Refining a minibinder against a YokE-like PH domain protein

The binder covers a mixed surface on the YokE-like PH domain-containing protein from Desulfitibacter: the N-terminal segment, a loop exposing both backbone and hydrophobic side chains, and parts of neighbouring strands and helices. It is a 65-residue minibinder that lays two helices across this patch. Nothing here is measured; the structures and all effects on binding are a model's predictions.

Target sequence: MHEFLENLYPKFDKVFKNSVKMTEVTVFSLQLTTKCALIMTNKSIYLLKKSFFGGVKAINFPLNKIELKVTGNELKIIADQYDANIKILDNRKVSLLNMALEKFIQFKNKPQI

Starting binder: MIDIIEQVANFVEYNSFQVERFIKKIRKNGDSEAGKKLKKQLKKYLKLMEYYKEELIEELLEEEA

Here is the predicted structure of the unmutated complex.
């Protein structure tokens, strides 16, 4: 039961599609919580969060400018001037996240065009 | 895991919005230099999609073993 590309909630999907560069291929998409989604393309990691006002905001980092670490049921995100912890209560989502981390490491180690 | 075909189809569908974007821009630019450049970029994008699609297939087949 492995799904690399989950359908995001509609508002998250719209924001991601408006944020992603036309030349990027989405490789992994995960709705981590009701307020947070993580998407990886061949070039970047996109983090989508529901803002204070209820809208969804996107930030992104090149694959070589971000670190992702999973400890138990927490995802730690570390980038330049950005540090976040996301707790994931759904064990199935944690399994998917661990698979995403493996793919992230593969892409980091052999960047293609 | 029985759903390798379904996961591959989902990958193509998920990324098809970028192909749609390319096509819309190409129609808008016609036979101009910008239109010709966009056609080249679309071809490059389609090859890139195929590359990652094949990588996905390989990974899913390895997981079945």
């Amino acid at each position: 039961m492995h799904e690399f590309l989950e359908n995001l909630y509609p508002k998250f999907d719209k924001v991601f599609k408006n944020s992603v560069k036309m030349t990027e291929v989405t490789v992994f998409s995960l709705q981590l919580t009701t307020k947070c989604a993580l998407i990886m393309t061949n070039k970047s990691i996109y983090l989508l969060k529901k803002s204070f006002f209820g809208g969804v905001k996107a930030i992104n980092f090149p694959l070589n400018k971000i670190e992702l670490k999973v400890t138990g049921n927490e995802l730690k995100i570390i980038a330049d001037q950005y540090d976040a912890n996301i707790k994931i209560l759904d064990n199935r989502k944690v399994s998917l996240l661990n698979m995403a981390l493996e793919k992230f490491i593969q892409f980091k180690n052999k960047p293609q065009i | 895991m029985i759903d390798i075909i379904e996961q591959v189809a989902n990958f193509v569908e998920y990324n098809s919005f970028q192909v749609e974007r390319f096509i819309k821009k190409i129609r808008k630019n016609g036979d101009s230099e910008a239109g010709k450049k966009l056609k080249k970029q679309l071809k490059k994008y389609l090859k890139l999609m195929e590359y990652y699609k094949e990588e996905l297939i390989e990974e899913l087949l390895e997981e079945e073993a």

Each mutant is made from the baseline, the best design so far, and compared with it. Target residues are labelled as such; all others are the binder's.

The first mutant combines F11→S, Y14→F, Q18→F and Y52→E. F11 rests on target L5 and V25, Y14 hydrogen-bonds to target S29, Q18 to the backbone of target K21 and E24, and Y52 lies against target V25, N42 and F107. The modelled interface deteriorates sharply, and the binder can no longer be placed reliably. Losing aromatic packing and backbone hydrogen bonds together is a plausible cause.

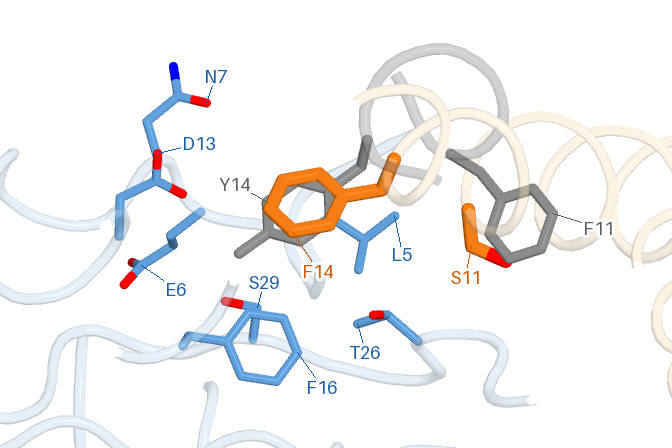
Y14→F and F11→S near target L5, T26 and S29, with old side chains gray, new ones orange and target residues blue. Dashes in these pictures mark polar contacts in a single prediction; the text goes by what most predictions agree on, which may be fewer bonds.

Next come Y14→F, F22→L, L48→I and Y52→F. The tyrosines sit as just described, while F22 touches target M22 and L48 target V25. By the model, this mutant is less likely to bind. All the replacements still pack, but F14 cannot hydrogen-bond to target S29, and Y45 loses its bond to the backbone of target E24. These polar losses may contribute.

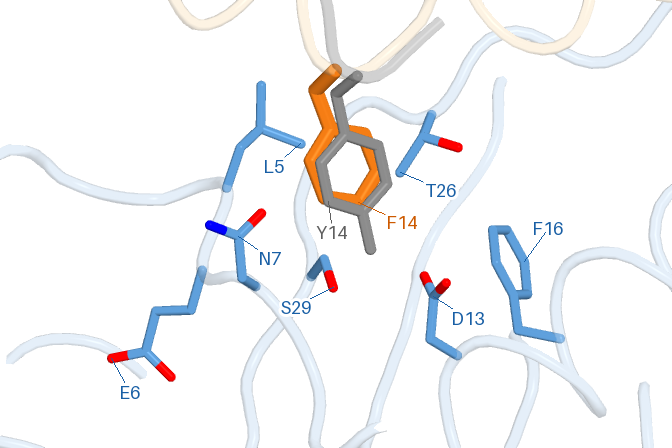
Y14→F beside target L5, T26 and S29.

Q18→Y and K25→V change two residues lying against target M22, with Q18 also bonding to that loop's backbone. Binding becomes much less likely in the model. Y18 packs along the loop and hydrogen-bonds to target T26, but the backbone bonds are gone, and V25 of the binder finds no lasting partner. A ring seems a poor substitute for an amide that can both donate and accept hydrogen bonds.

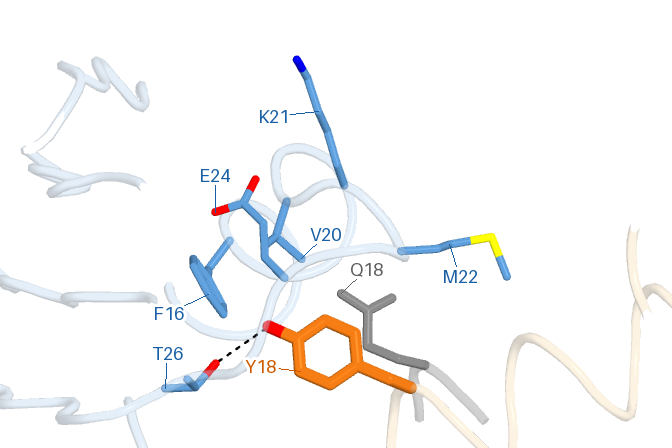
Q18→Y among target V20, M22, E24 and T26.

On the second helix, Y52→T and L56→V replace the ring over target V25, N42 and F107 and the leucine against target F4. The modelled interface deteriorates badly, leaving no trustworthy pose. The shorter side chains probably cannot reach these partners, and both are beta-branched, which suits a helix less well.

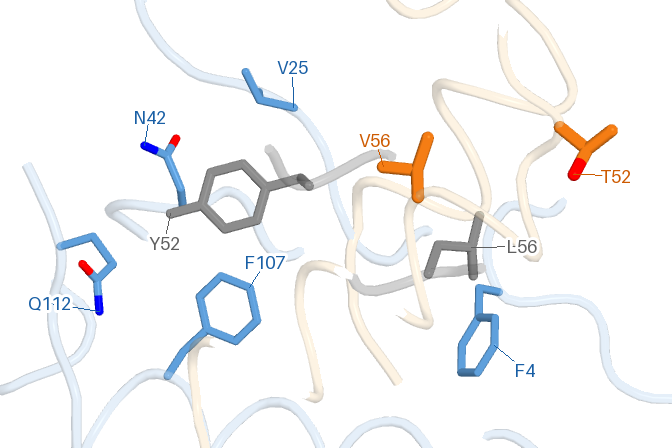
Y52→T and L56→V, overlaid on the baseline pose, near target F4, V25, N42 and F107.

M1→Y alters a residue with no stable contact, and R21→D one that bonds to the backbone of target K17 and leans on target M22. The model finds this mutant far less likely to bind. Y1 stays unengaged and D21 only grazes target M22. Aspartate is short and cannot donate a hydrogen bond to a carbonyl, making it the likelier cause.

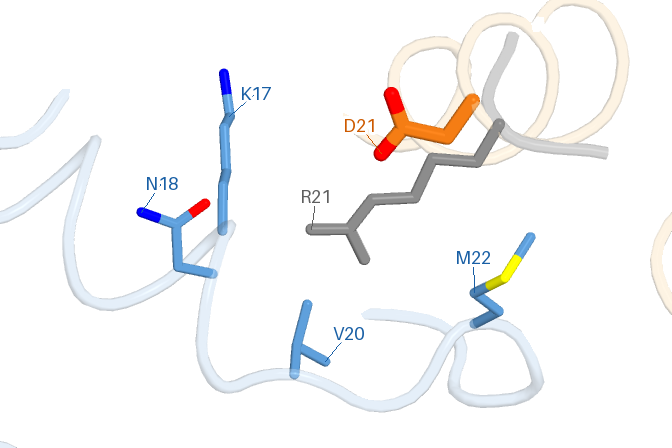
R21→D near target K17 and M22.

F17→L and M49→I exchange hydrophobic residues: F17 covers target K17 and V20, and M49 meets target V25. A large deterioration of the modelled interface follows. L17 loses steady contact, I49 only brushes target V25, and the binder shifts, with Q18 releasing the target loop. The shift may explain the damage, though which edit triggers it is unclear.

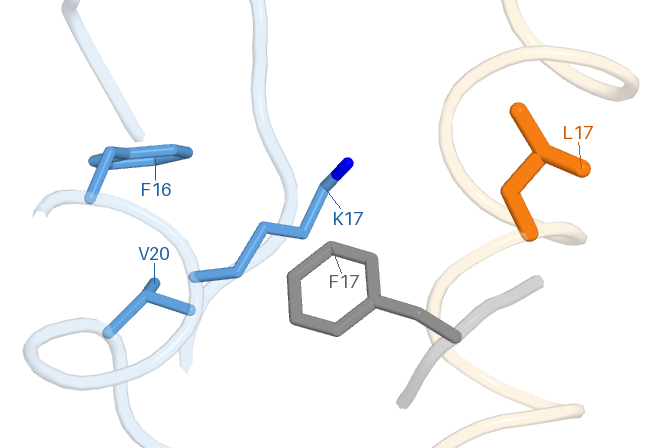
F17→L beside target F16, K17 and V20.

Another mutant carries Y14→F, N15→Y, L48→V and E59→R. Y14 bonds to target S29, N15 bonds to the backbone of target T26, L48 touches target V25, and E59 forms a salt bridge with target K103. It is much less likely to bind, by the model, and no dependable pose emerges. Tyrosine may crowd the target loop and arginine may repel the lysine, but the effects cannot be separated.

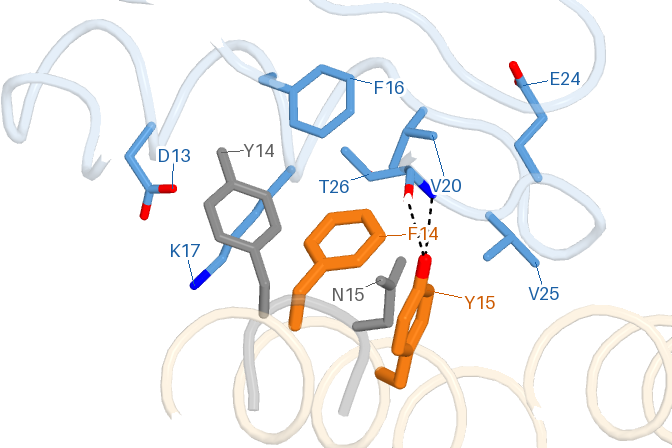
Y14→F and N15→Y near target F16, V25 and T26.

R21→K and M49→V alter the arginine reaching target K17 and M22 and the methionine on target V25. The modelled interface improves. K21 keeps the backbone bond and packing, V49 still meets target V25, and L48 gains target I113, although Y45 lets go of target E24. The replacements preserve their roles, but the contacts do not clearly explain the gain. Both edits enter the baseline.

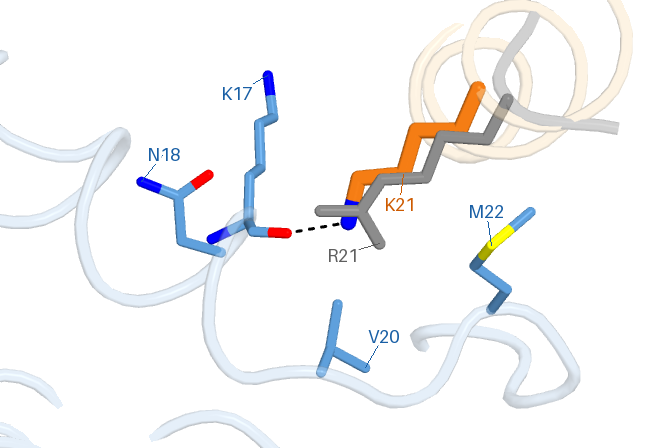
R21→K beside target K17 and M22.

Q18→N shortens the amide bonded to the backbone of target K21 and E24, while E63→M replaces a residue without a steady partner in this baseline. The model rates binding as more likely. N18 retains those bonds and adds the backbone of target M22, and M63 settles against target H2 and F4. Elsewhere, Y14 leaves target S29 and F17 leaves target V20. A closer fit to the loop and new hydrophobic packing could both help. Both edits are carried forward.

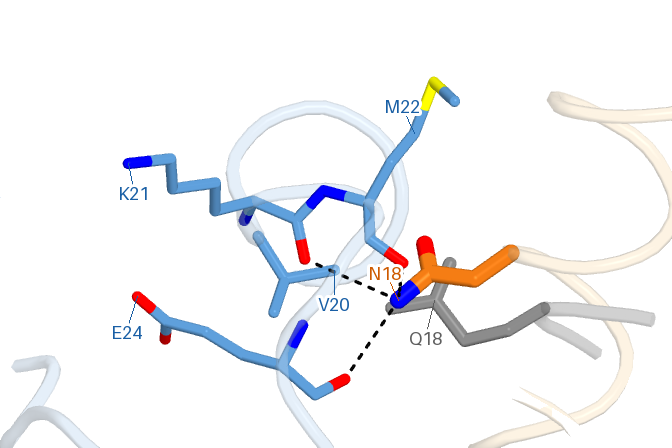
Q18→N at target K21, M22 and E24.

Y14→R comes paired with F22→Y. Y14 now hydrogen-bonds to target D13 and the backbone of target E6 and L8, with packing that includes target F16 and K17; F22 rests on target M22. The modelled interface deteriorates. R14 makes a salt bridge with target D13, and Y22 bonds to the backbone of target M22, while N18 loses its own bond there. The new hydroxyl may compete with N18, though either edit could be responsible.

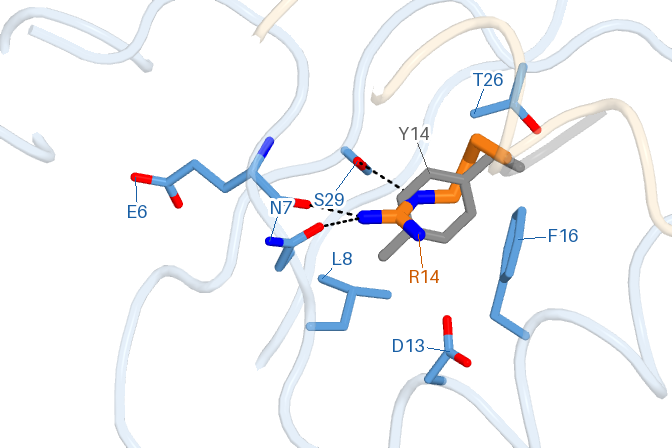
Y14→R among target E6, N7, D13 and F16.

N18→Q restores the longer amide at the target loop's backbone, and L48→V trims a contact with target V25. Predicted binding becomes less likely. Q18 lacks the bond to target M22, whereas V48 still packs and also reaches target I113. This supports asparagine as the better length, without proving it.

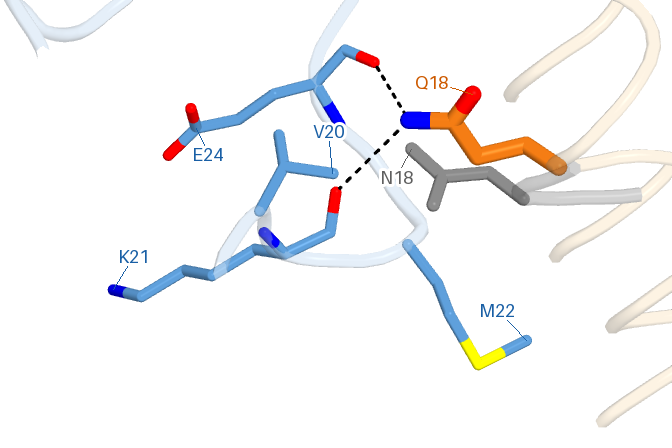
N18→Q at target K21, M22 and E24.

N10→K, Y14→R, F17→V and K39→R arrive together. N10 bonds to the backbone of target L5, Y14 sits by target D13, F17 covers target K17, and K39 has no regular contact. The modelled interface improves. K10 and R14 form salt bridges with target E3 and D13 respectively, R14 also lies along target L5, L8, F16 and T26, V17 keeps target K17, and R39 remains free. Matching the target's acids with positive charges probably helps. Y14→R has now appeared in both a loss and a gain, so its companions matter. All four edits join the baseline.

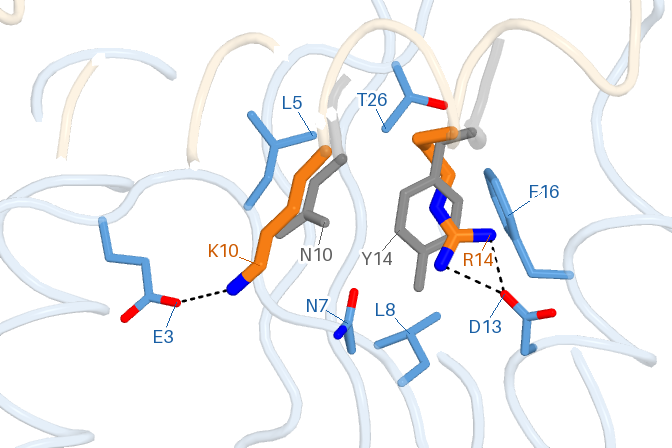
Y14→R and N10→K near target E3, L5, D13 and F16.

Y51→F and Y52→F remove the hydroxyls from a ring on target I113 and a ring on target V25, V27, N42 and F107. The modelled interface is essentially unchanged. Both phenylalanines keep the same partners, suggesting that the rings do the work. The baseline retains its tyrosines.

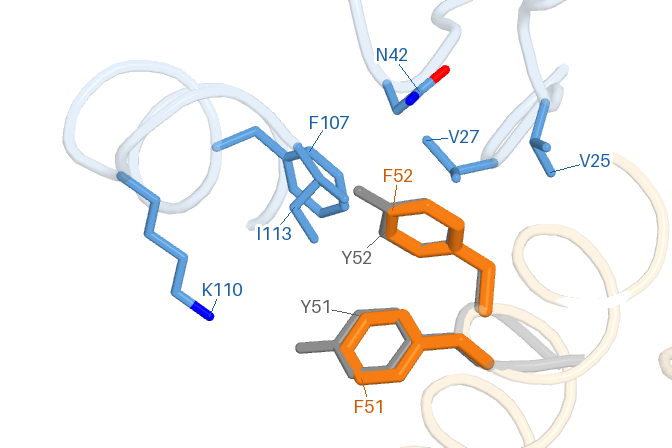
Y52→F and Y51→F against target V25, N42, F107 and I113.

L48→T and V49→T put hydroxyls into two positions touching target V25, with L48 also meeting target I113. The mutant is far less likely to bind according to the model, which cannot settle on a pose. Polar groups probably sit poorly in this hydrophobic patch, and adjacent threonines may also weaken the helix.

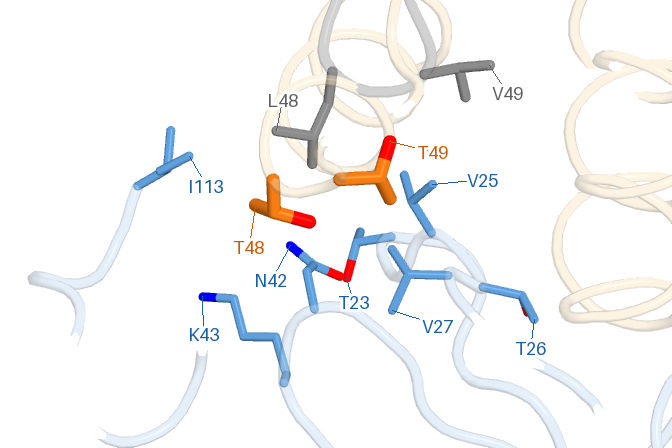
L48→T and V49→T, overlaid on the baseline pose, near target V25 and I113.

The next set is K10→R, N18→V, F22→V and M63→H. K10 pairs with target E3, N18 holds the loop backbone, F22 touches target M22, and M63 covers target H2, F4 and M99. Here the modelled interface deteriorates. R10 keeps the salt bridge and V22 the packing, but V18 makes no hydrogen bonds and H63 reaches only target H2. The losses at positions 18 and 63 are the likeliest explanation.

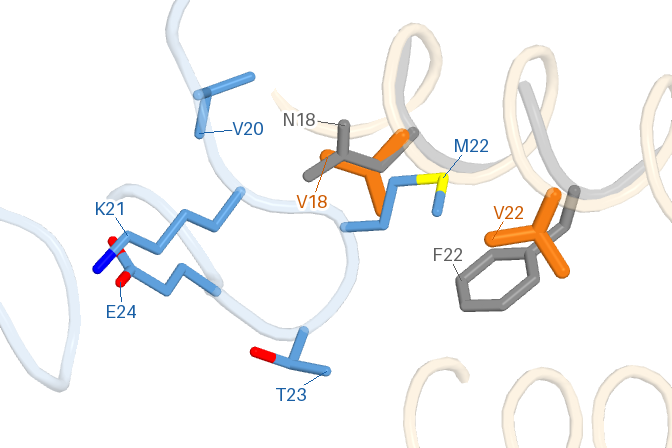
N18→V and F22→V around target V20 and M22.

N18→Y and E59→D change the amide bonded to the target loop and the acid paired with target K103. The predicted likelihood of binding falls steeply. D59 preserves the salt bridge. Y18 bonds to the backbone of target V20 in place of asparagine's partners, and the binder's K21 loses target K17 and M22. The bulky ring appears to disrupt its neighbour as well as its own site.

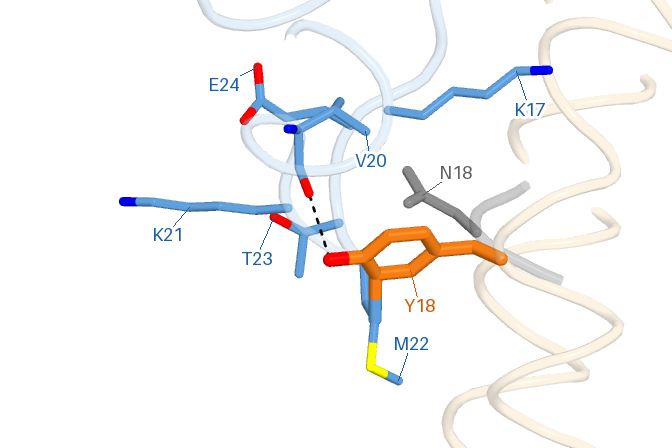
N18→Y among target K17, V20, K21 and M22.

With N18→D and F22→Y, both edits fall on residues touching target M22, one of them bonded to the surrounding backbone. The modelled interface deteriorates greatly. Y22 gains a backbone bond to target M22, but D18 merely packs there, and Y45 loses target E24. Aspartate has asparagine's shape without its hydrogen-bond donor, so size alone seems insufficient, although Y22 may share the blame.

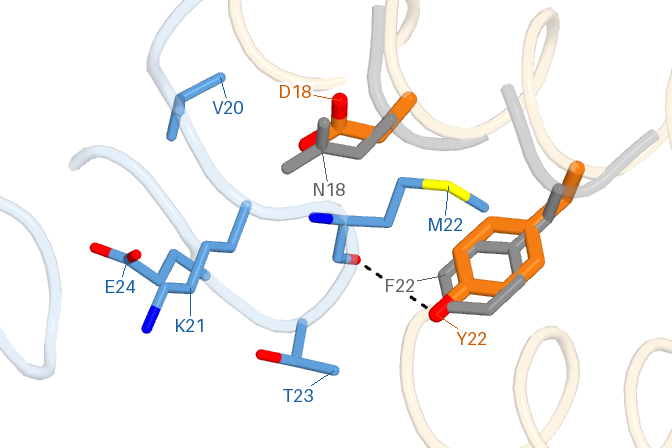
N18→D and F22→Y at target K21, M22 and E24.

Q7→W replaces a residue bonded to the backbone of target F4 and L5, and F11→E the ring between target L5 and V25. By the model, binding is far less likely, and the binder's placement becomes uncertain. Burying a charge between hydrophobic residues is probably costly, and tryptophan is unlikely to reproduce the amide's bonds.

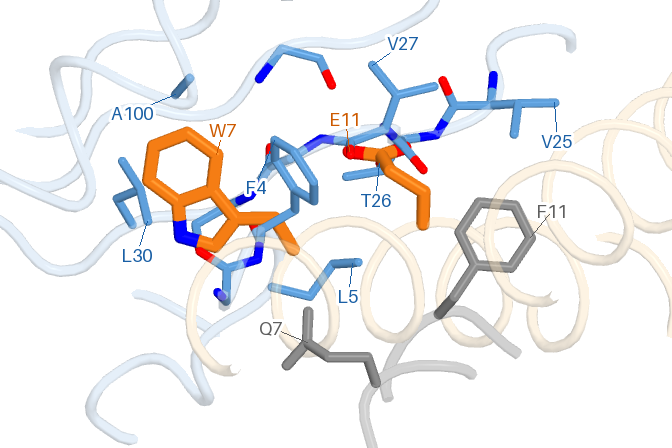
Q7→W and F11→E, overlaid on the baseline pose, near target F4, L5 and V25.

D3→L and V49→I alter a residue that skims target M1 and one that sits on target V25. Predicted binding stays about level, and the baseline stands. The contacts are as before, suggesting a peripheral position 3 and room for isoleucine at position 49 in this design.

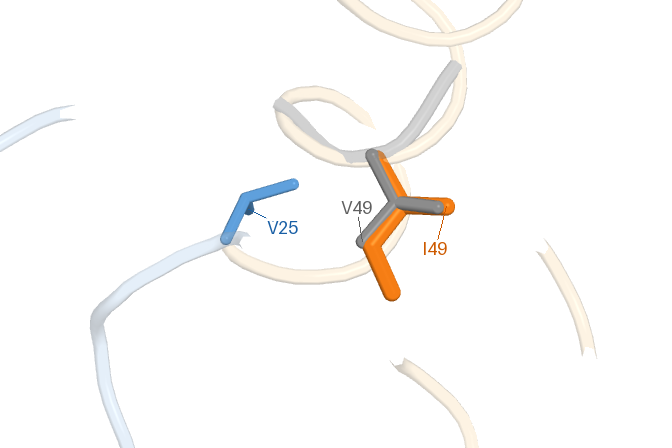
V49→I beside target V25.

The best design overall carries N10→K, Y14→R, F17→V, Q18→N, R21→K, K39→R, M49→V and E63→M. The model places it confidently and finds it far more likely to bind than the starting binder.

Final binder: MIDIIEQVAKFVERNSVNVEKFIKKIRKNGDSEAGKKLRKQLKKYLKLVEYYKEELIEELLEMEA

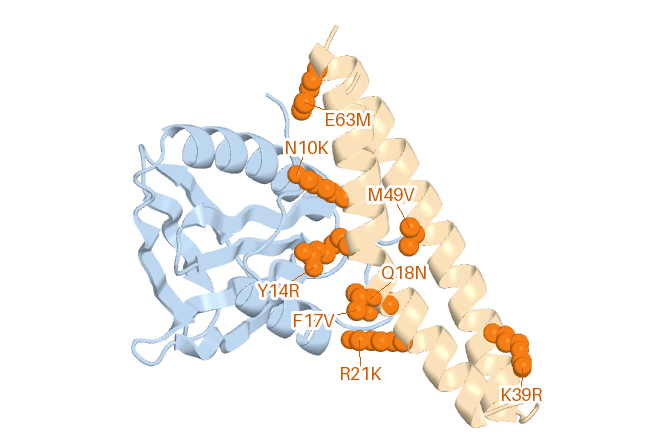
The final complex, with the target pale blue, the binder pale orange and side chains that differ from the start as orange spheres.

Against this target, the predictions favor a binder that hydrogen-bonds to exposed backbone and packs hydrophobic groups around it. The clearest preference is for asparagine at position 18, facing target K21, M22 and E24. Glutamine is workable, while every mutant with an aromatic residue, valine or aspartate there fares worse, always alongside other edits. Q7, N15, K21 and Y45 supply further backbone bonds, and positive side chains at positions 10 and 14 complement target E3 and D13, as E55 and E59 do target K110 and K103.

Around target L5 and V25, the predictions favor rings at positions 11 and 52 and aliphatic side chains at 48 and 49, with the hydroxyl at 52 dispensable. Hydrophobic residues at 56, 60 and 63 cover target F4. They argue against polar or charged replacements in the patch around target V25, against shortening positions 52 and 56 together, and against acids at 18 or 21, where the target's backbone appears to need a hydrogen-bond donor.